User: The target is a putative pre-16S rRNA nuclease from bacteria.

Target sequence: MARYLGIDYGEKRIGIAMSDELGIIAKALKFIPQSESAITEIIALADVNRVSAIVVGVPKNMNGTLGPAAEAAIAFADQLKKAAASDVYLWDERLTTCQANRTLLEANVSRKKRKQAVDSMAAQLLLQNYLDRRNM

Starting minibinder: SEEEEFRKNLLEMMEALENFDGEKLEKKIRRIAKKMKKEKALMILKHVKDVLTEDDEEDYDEKDEELAEFLKELIEEIENQ

Modelled complex:
């Protein structure tokens, strides 16, 4: 079984995507709020769906260095590794436009549900990028 | 490549959702969906519709409700192709 779970870590919300059982096509699944229960929820989701691996996006700076957001994502991935039965991988997000879009999102509070949809689509994008590279 | 084109369309959809509203947004969504394969377009449109229609009284927004209705109609239109 080659199903993957994709995680777009954020300070307030976590976007989640999941692949098909062959690990070819990523699909946006949902978002969850950042909380102490987030690890437990992700592990439960991974266990129920029998995922082979969890892929956590790392938003490195464009020059390749680690900023606070990237360090937080890595720490979150380390917590997942300690709890998960599956493998946990890090994936570099530097060349996505999600960072630019998120800056615009923060300026418009009246569109909460659209921001939620975009969060899960971001997880889909990073997971799909990982799968495309892996399946080459 | 096909994967690159899908990523570009997905990013374009995300940007449209963040920056536009009303009829302008609807026209952009329709244009983006036409550039995508049927199955991939439906996957994205259904996901956005589902998120917009989640039951949450504190997040009620008339504009989101109008957008959800548009998405429902567009999904049906594409499914009947």
């Amino acid at each position: 079984m080659a199903r993957y779970l994709g995680i777009d870590y954020g300070e307030k919300r976590i976007g989640i995507a999941m692949s098909d059982e062959l690990g070819i096509i990523a699909k946006a699944l949902k978002f969850i709020p950042q909380s102490e229960s987030a690890i437990t929820e992700i592990i439960a989701l991974a266990d129920v769906n029998r995922v082979s691996a969890i892929v956590v996006g790392v938003p490195k700076n464009m020059n390749g260095t680690l900023g606070p957001a990237a360090e937080a994502a890595i720490a979150f991935a380390d917590q997942l590794k300690k709890a998960a039965a599956s493998d946990v991988y890090l994936w570099d997000e530097r060349l996505t436009t999600c960072q630019a879009n998120r800056t615009l999102l923060e300026a418009n509070v009246s569109r909460k549900k659209r921001k939620q949809a975009v969060d899960s689509m971001a997880a889909q994008l990073l997971l799909q990028n990982y799968l495309d590279r892996r399946n080459m | 490549s096909e994967e690159e084109e899908f990523r570009k369309n997905l990013l374009e959809m995300m940007e449209a959702l963040e920056n536009f509203d009303g009829e302008k947004l609807e026209k952009k969504i329709r244009r983006i969906a036409k550039k995508m394969k049927k199955e991939k377009a439906l996957m994205i449109l259904k996901h956005v519709k589902d998120v917009l229609t989640e039951d949450d009284e504190e997040d009620y927004d008339e504009k989101d409700e109008e957008l959800a209705e548009f998405l429902k109609e567009l999904i049906e239109e594409i499914e009947n192709q």

Expert: All structures and outcomes here are computed, so better or worse means predicted interface quality, untested by experiment.

User: What does R7A+L17R do?

Expert: The modelled interface deteriorates. In the binder's first helix, Arg7 loses its charge and Leu17 gains one. Neither the start nor this variant is placed reliably on the target, so contacts cannot explain the result.

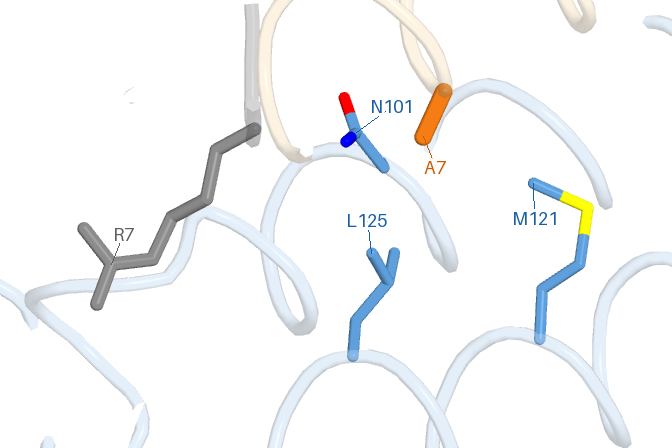
R7A near target Asn101, Met121 and Leu125, with the old binder laid onto the new pose; close-ups show old side chains gray, new ones orange and target residues blue. In every panel, a dashed line is a polar contact in that particular model; the discussion ignores those that don't recur across predictions.

User: What about E15L?

Expert: By the model, it is less likely to bind than the start. An acid on the first helix becomes hydrophobic, but the binder's position remains uncertain.

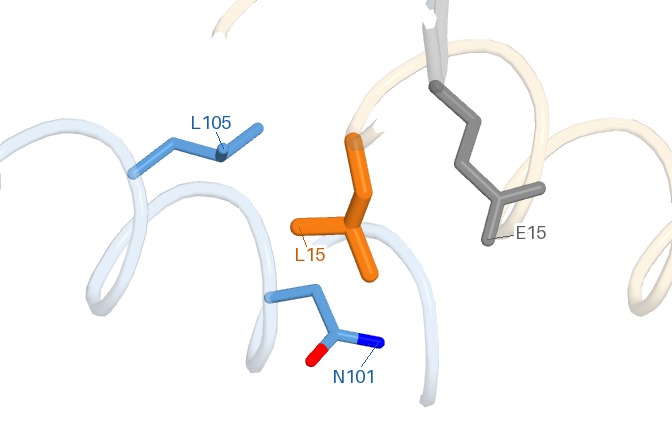
E15L with target Asn101 and Leu105.

User: And E15D+V51P?

Expert: The modelled interface again falls below the start, with no dependable pose. Asp15 is a shorter acid, and Pro51 removes a backbone hydrogen-bond donor from the third helix. Both tend to weaken helices, which may matter here.

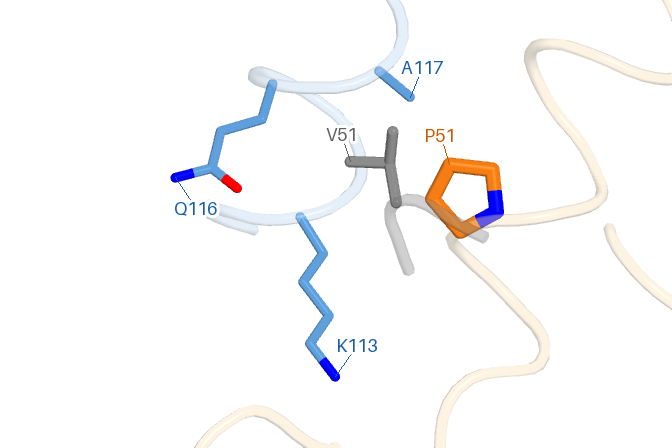
V51P with target Lys113, Gln116 and Ala117.

User: How does M14K fare?

Expert: Binding becomes less likely in the model. A flexible hydrophobic side chain on the first helix turns into a charged one, though there are no trustworthy contacts to compare.

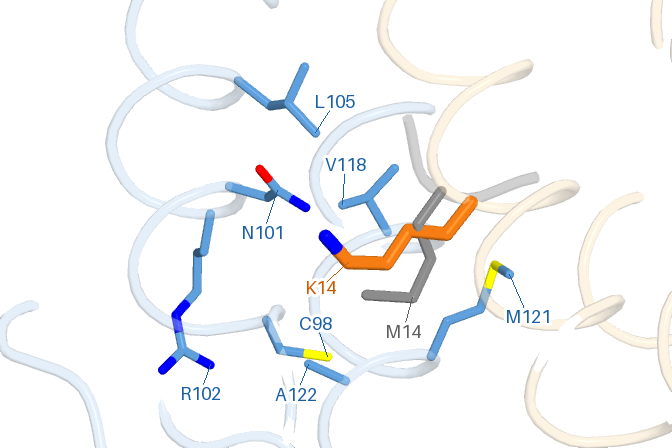
M14K with target residues including Cys98, Val118, Met121 and Ala122.

User: What happens with L10I+E15D+L17F?

Expert: The modelled interface worsens, and the start remains the running best. The first helix takes a β-branched residue, a shorter acid and an aromatic ring together. With the pose still unresolved, the cause is unclear.

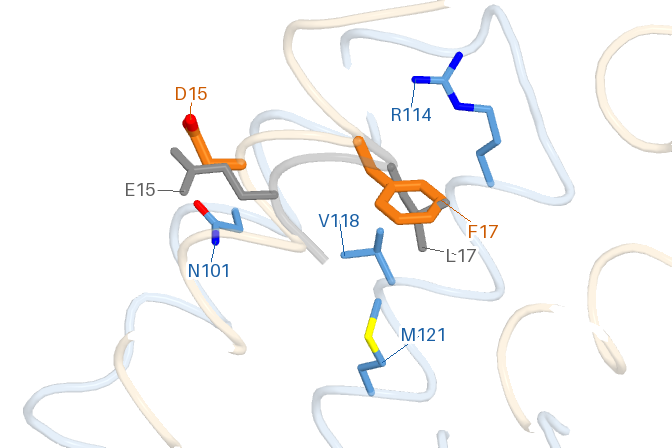
L17F and E15D with target Asn101, Arg114, Val118 and Met121.

User: What does E3S do?

Expert: The modelled interface improves greatly, and this becomes the running best. The binder now has a well-defined position, with Ser3, early in the first helix, hydrogen-bonding to target Asp132. A glutamate there would plausibly repel that aspartate, whereas a small hydroxyl can donate a bond to it.

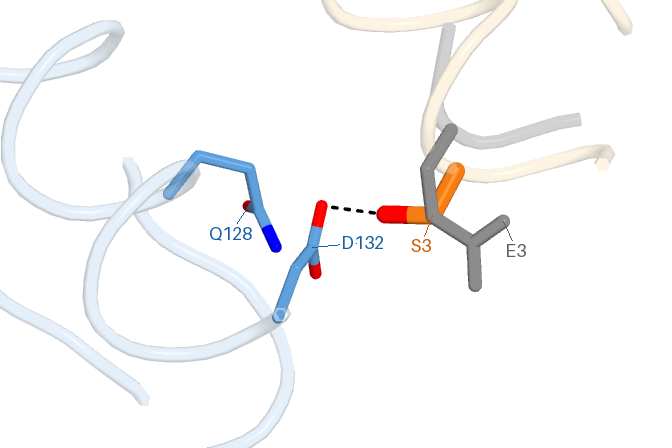
E3S with target Gln128 and Asp132.

User: And E18M+D21E on top of that?

Expert: The modelled interface is essentially unchanged in quality, so the pair is not kept. Binder Glu18, in the first helix, lies against target Cys98, Asn101, Leu105 and Val118. Met18 retains just the Val118 packing and the backbone hydrogen bond to Arg111. In the following loop, Glu21 preserves the salt bridge that Asp21 makes with target Arg114.

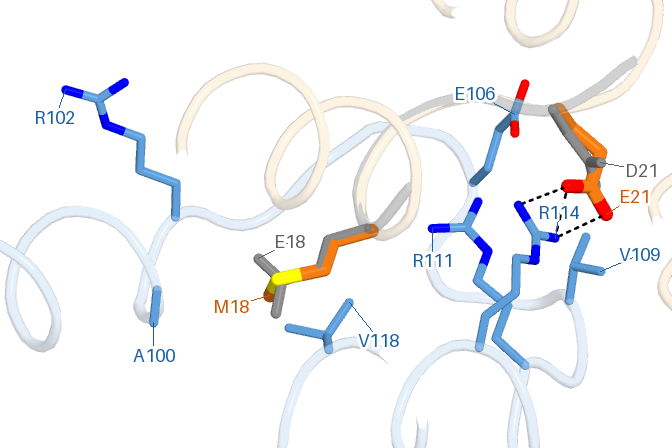
E18M and D21E with target residues including Arg111, Arg114 and Val118.

User: What about M13L+E15D+H47L?

Expert: This variant is far less likely to bind, by the model, and loses its reliable pose. In the running best, binder Met13 rests on target Met121 and Glu15 on Cys98. His47, in the third helix, touches target Ala28 and hydrogen-bonds to Ser120. A leucine side chain cannot make that bond, a possible cause that cannot be separated from the other substitutions.

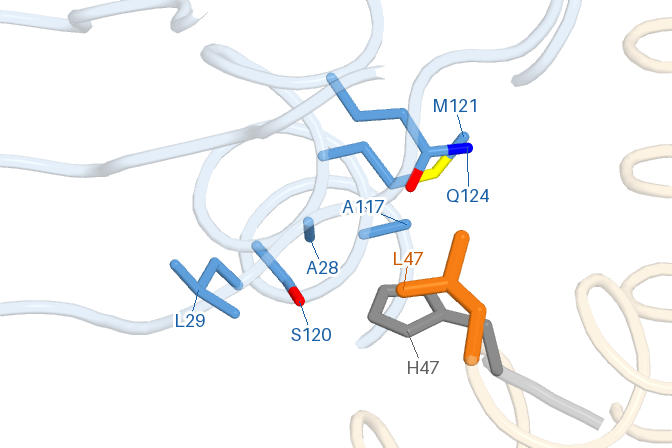
H47L with target residues including Ala28, Ser120 and Met121.

User: How does E15R+M43A turn out?

Expert: The modelled interface deteriorates sharply. Arg15 only grazes target Asn101, where Glu15 lies against Cys98. In the third helix, Met43 covers target Ile25 and Lys27, but the small Ala43 makes no lasting contact. Binder Leu11 also comes away from target Leu125, suggesting that packing loosens beyond the substituted positions.

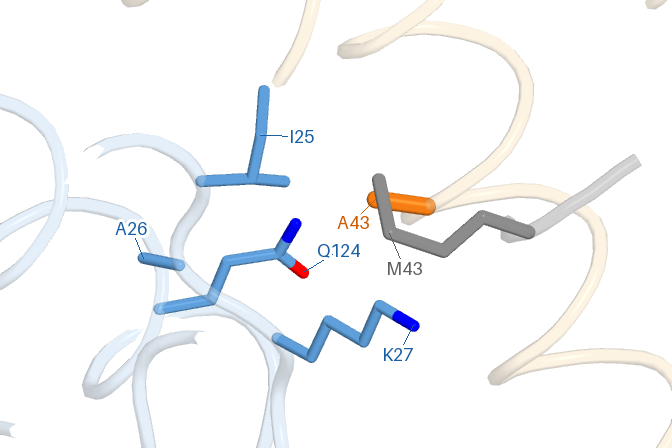
M43A with target Ile25, Ala26, Lys27 and Gln124.

User: What comes of E15W+E18L+L52Y?

Expert: Predicted binding is much less likely. The pose becomes uncertain, along with the contacts of Glu15 and Glu18 and the packing of third-helix Leu52 against target Lys113 and Arg114. The large rings may crowd the interface, but no single substitution can be blamed.

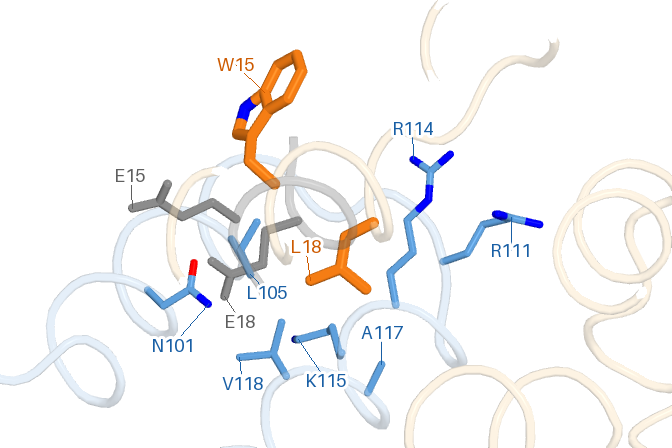
E18L and E15W with target residues including Asn101, Leu105, Arg111 and Val118.

User: And S3A+V51T?

Expert: The result is a large deterioration in the modelled interface. Ala3 has no hydroxyl to bond with target Asp132 and merely brushes it. Nearby, binder Phe6 loses target Gln128, and Arg7 loses Gln128 and Asn129. Thr51 sits on target Gln116 and Ala117 just as Val51 does, and His47 gains Leu29. The losses cluster near position 3, suggesting that serine secures this end of the helix, although the more polar Thr51 may contribute.

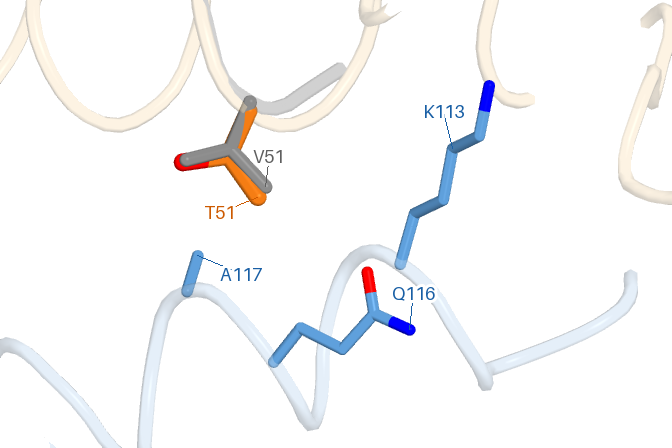
V51T with target Lys113, Gln116 and Ala117.

User: What does D21E do alone?

Expert: By the model, binding is far less likely. Asp21 forms a salt bridge with target Arg114, but with the longer acid the binder cannot be placed with confidence. Glu21 makes that same bridge when paired with Met18, so length alone does not explain this.

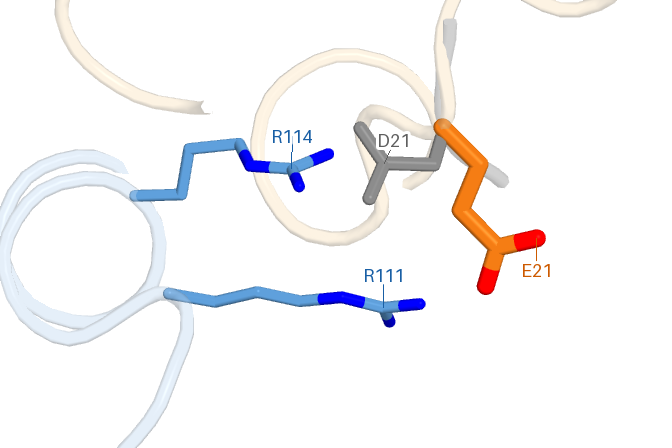
D21E with target Arg111 and Arg114, the variant laid onto the earlier design's pose.

User: And E18M alone?

Expert: The modelled interface is much worse here too. Glu18's packing and its backbone bond to target Arg111 give way to an unresolved pose. Each substitution is thus harmful alone while the pair is neutral, which the contacts do not explain.

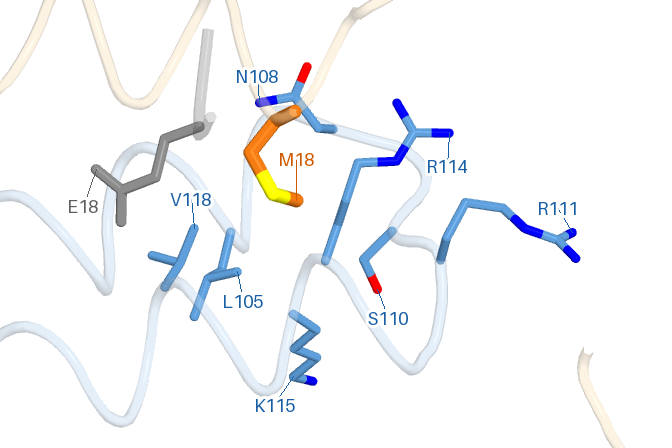
E18M with target residues including Leu105, Arg111, Arg114 and Val118.

User: What about E18M+D21E+K27E?

Expert: The modelled interface improves, making this the running best. Compared with Glu18, Met18 trades target Cys98 for Arg102, while keeping Asn101, Leu105, Val118 and the backbone bond to Arg111. Glu21 lies against Arg111 and forms salt bridges with both it and Arg114.

Since the pair without K27E is neutral, that substitution makes the difference in this setting. Yet binder position 27, in the second helix, has no persistent target contact as either lysine or glutamate. It may act indirectly, perhaps by making the binder more negative opposite the target's basic stretch from Arg111 to Arg114.

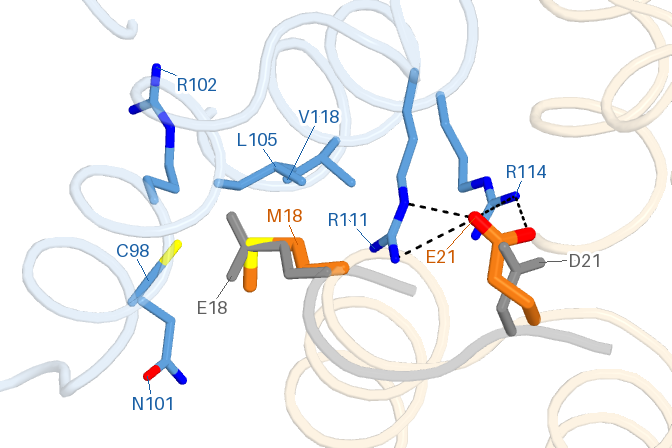
E18M and D21E with target residues including Arg102, Leu105, Arg111 and Arg114.

User: What happens with K24E+K46E?

Expert: The binder is more likely to bind, by the model, and both substitutions join the running best. Position 24 in the second helix and position 46 in the third stay clear of lasting target contact, before and after. Binder Met14 even loses its packing on target Cys98. Contacts do not account for the gain, though long-range attraction to the basic surface could.

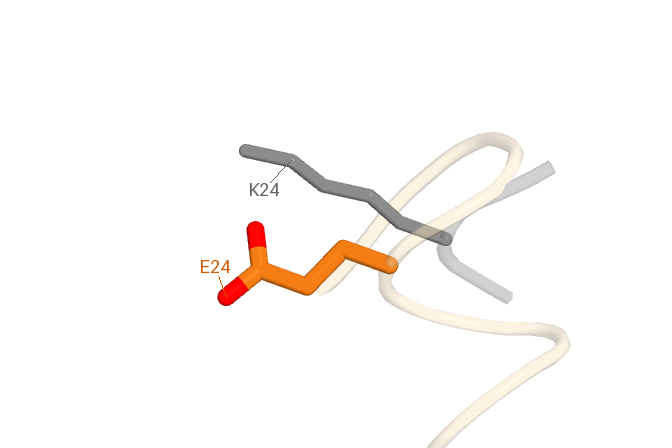
K24E, with no target residue close enough to be drawn.

User: How does F6Y+R7E+L25M fare?

Expert: The modelled interface deteriorates badly, leaving no dependable pose. In the running best, Phe6 rests on target Gln128, and second-helix Leu25 only skims Arg114. Arg7 lies along target Leu125 and Gln128, hydrogen-bonds to Asn129 and forms a salt bridge with Asp132. Turning it into an acid beside Asp132 is the likeliest cause, though it is not tested alone. Added negative charge apparently does not suit every position.

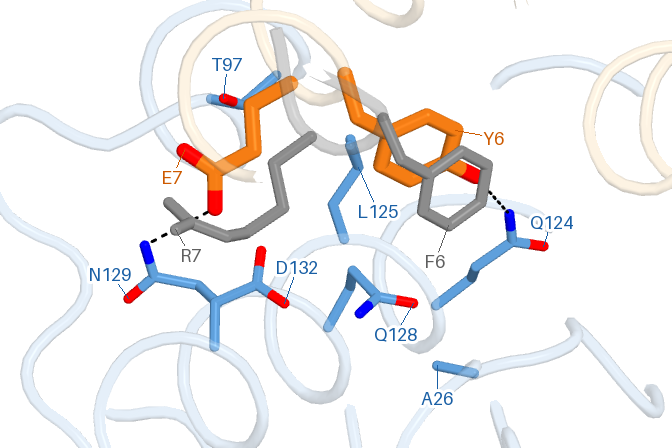
R7E and F6Y with target residues including Leu125, Gln128, Asn129 and Asp132.

User: And L10D+L11K+H47V?

Expert: Binding is far less likely in the model, and the placement becomes unreliable. Binder Leu10 packs against target Met121, Gln124 and Leu125, and Leu11 against Cys98 and Leu125. Charges would probably be costly to bury on this largely hydrophobic patch. Val47 also lacks the polar ring with which His47 bonds to target Ser120, so either change could be responsible.

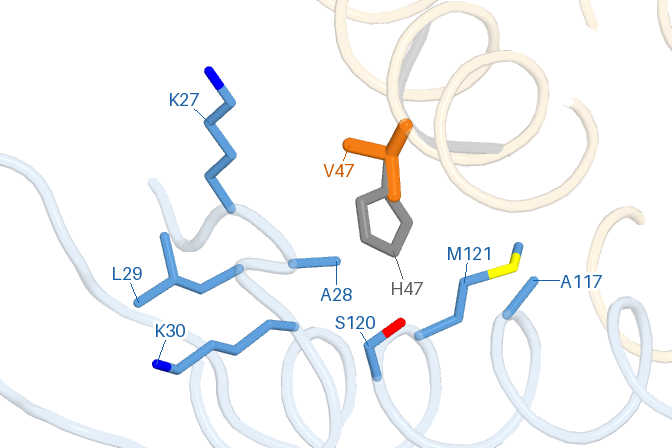
H47V with target residues including Ala28, Ser120 and Met121, the variant laid onto the earlier design's pose.

User: Which design is best overall?

Expert: It is the one carrying E3S+E18M+D21E+K24E+K27E+K46E. Its interface is confidently predicted, and by the model it is far more likely to bind than the start.

Final sequence: SESEEFRKNLLEMMEALMNFEGEELEEKIRRIAKKMKKEKALMILEHVKDVLTEDDEEDYDEKDEELAEFLKELIEEIENQ

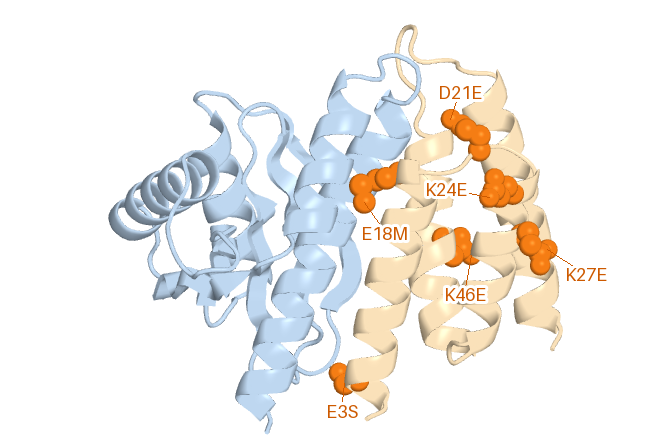
The whole final complex, with the target pale blue, the binder pale orange and side chains that differ from the start as orange spheres.

User: What does this target want from a binder?

Expert: The predictions favor a hydrophobic helix face flanked by matched polar groups. Binder Leu10, Leu11, Met13, Met14, Leu17 and Val48 cover the patch around target Val118, Met121 and Leu125. At one end, a small hydrogen-bond donor at position 3 and an arginine at 7 meet target Asp132, with Phe6 against Gln128. The serine gives the clearest gain from a single substitution.

At the other end, the predictions favor acids, with binder Glu21 pairing with target Arg111 and Arg114, and Asp59 with Lys112. The backbones of binder Leu17, Met18, Phe20, Leu52 and Glu54 hydrogen-bond to that same basic stretch. Met18 and Glu21 belong together, and help only once Glu27 is present. Acids at 24 and 46 are also favored as a pair, despite lying outside the contact surface.

The third helix contributes Met43 against target Lys27, a hydrogen-bonding His47 at Ser120, and Val51 against Gln116 and Ala117.

The predictions argue against acids facing Asp132, charges on the hydrophobic face, a nonpolar residue at 47 and trimming Met43. No step that replaces Glu15 helps either. Most of these warnings come from combined substitutions, so they are less certain for any one position.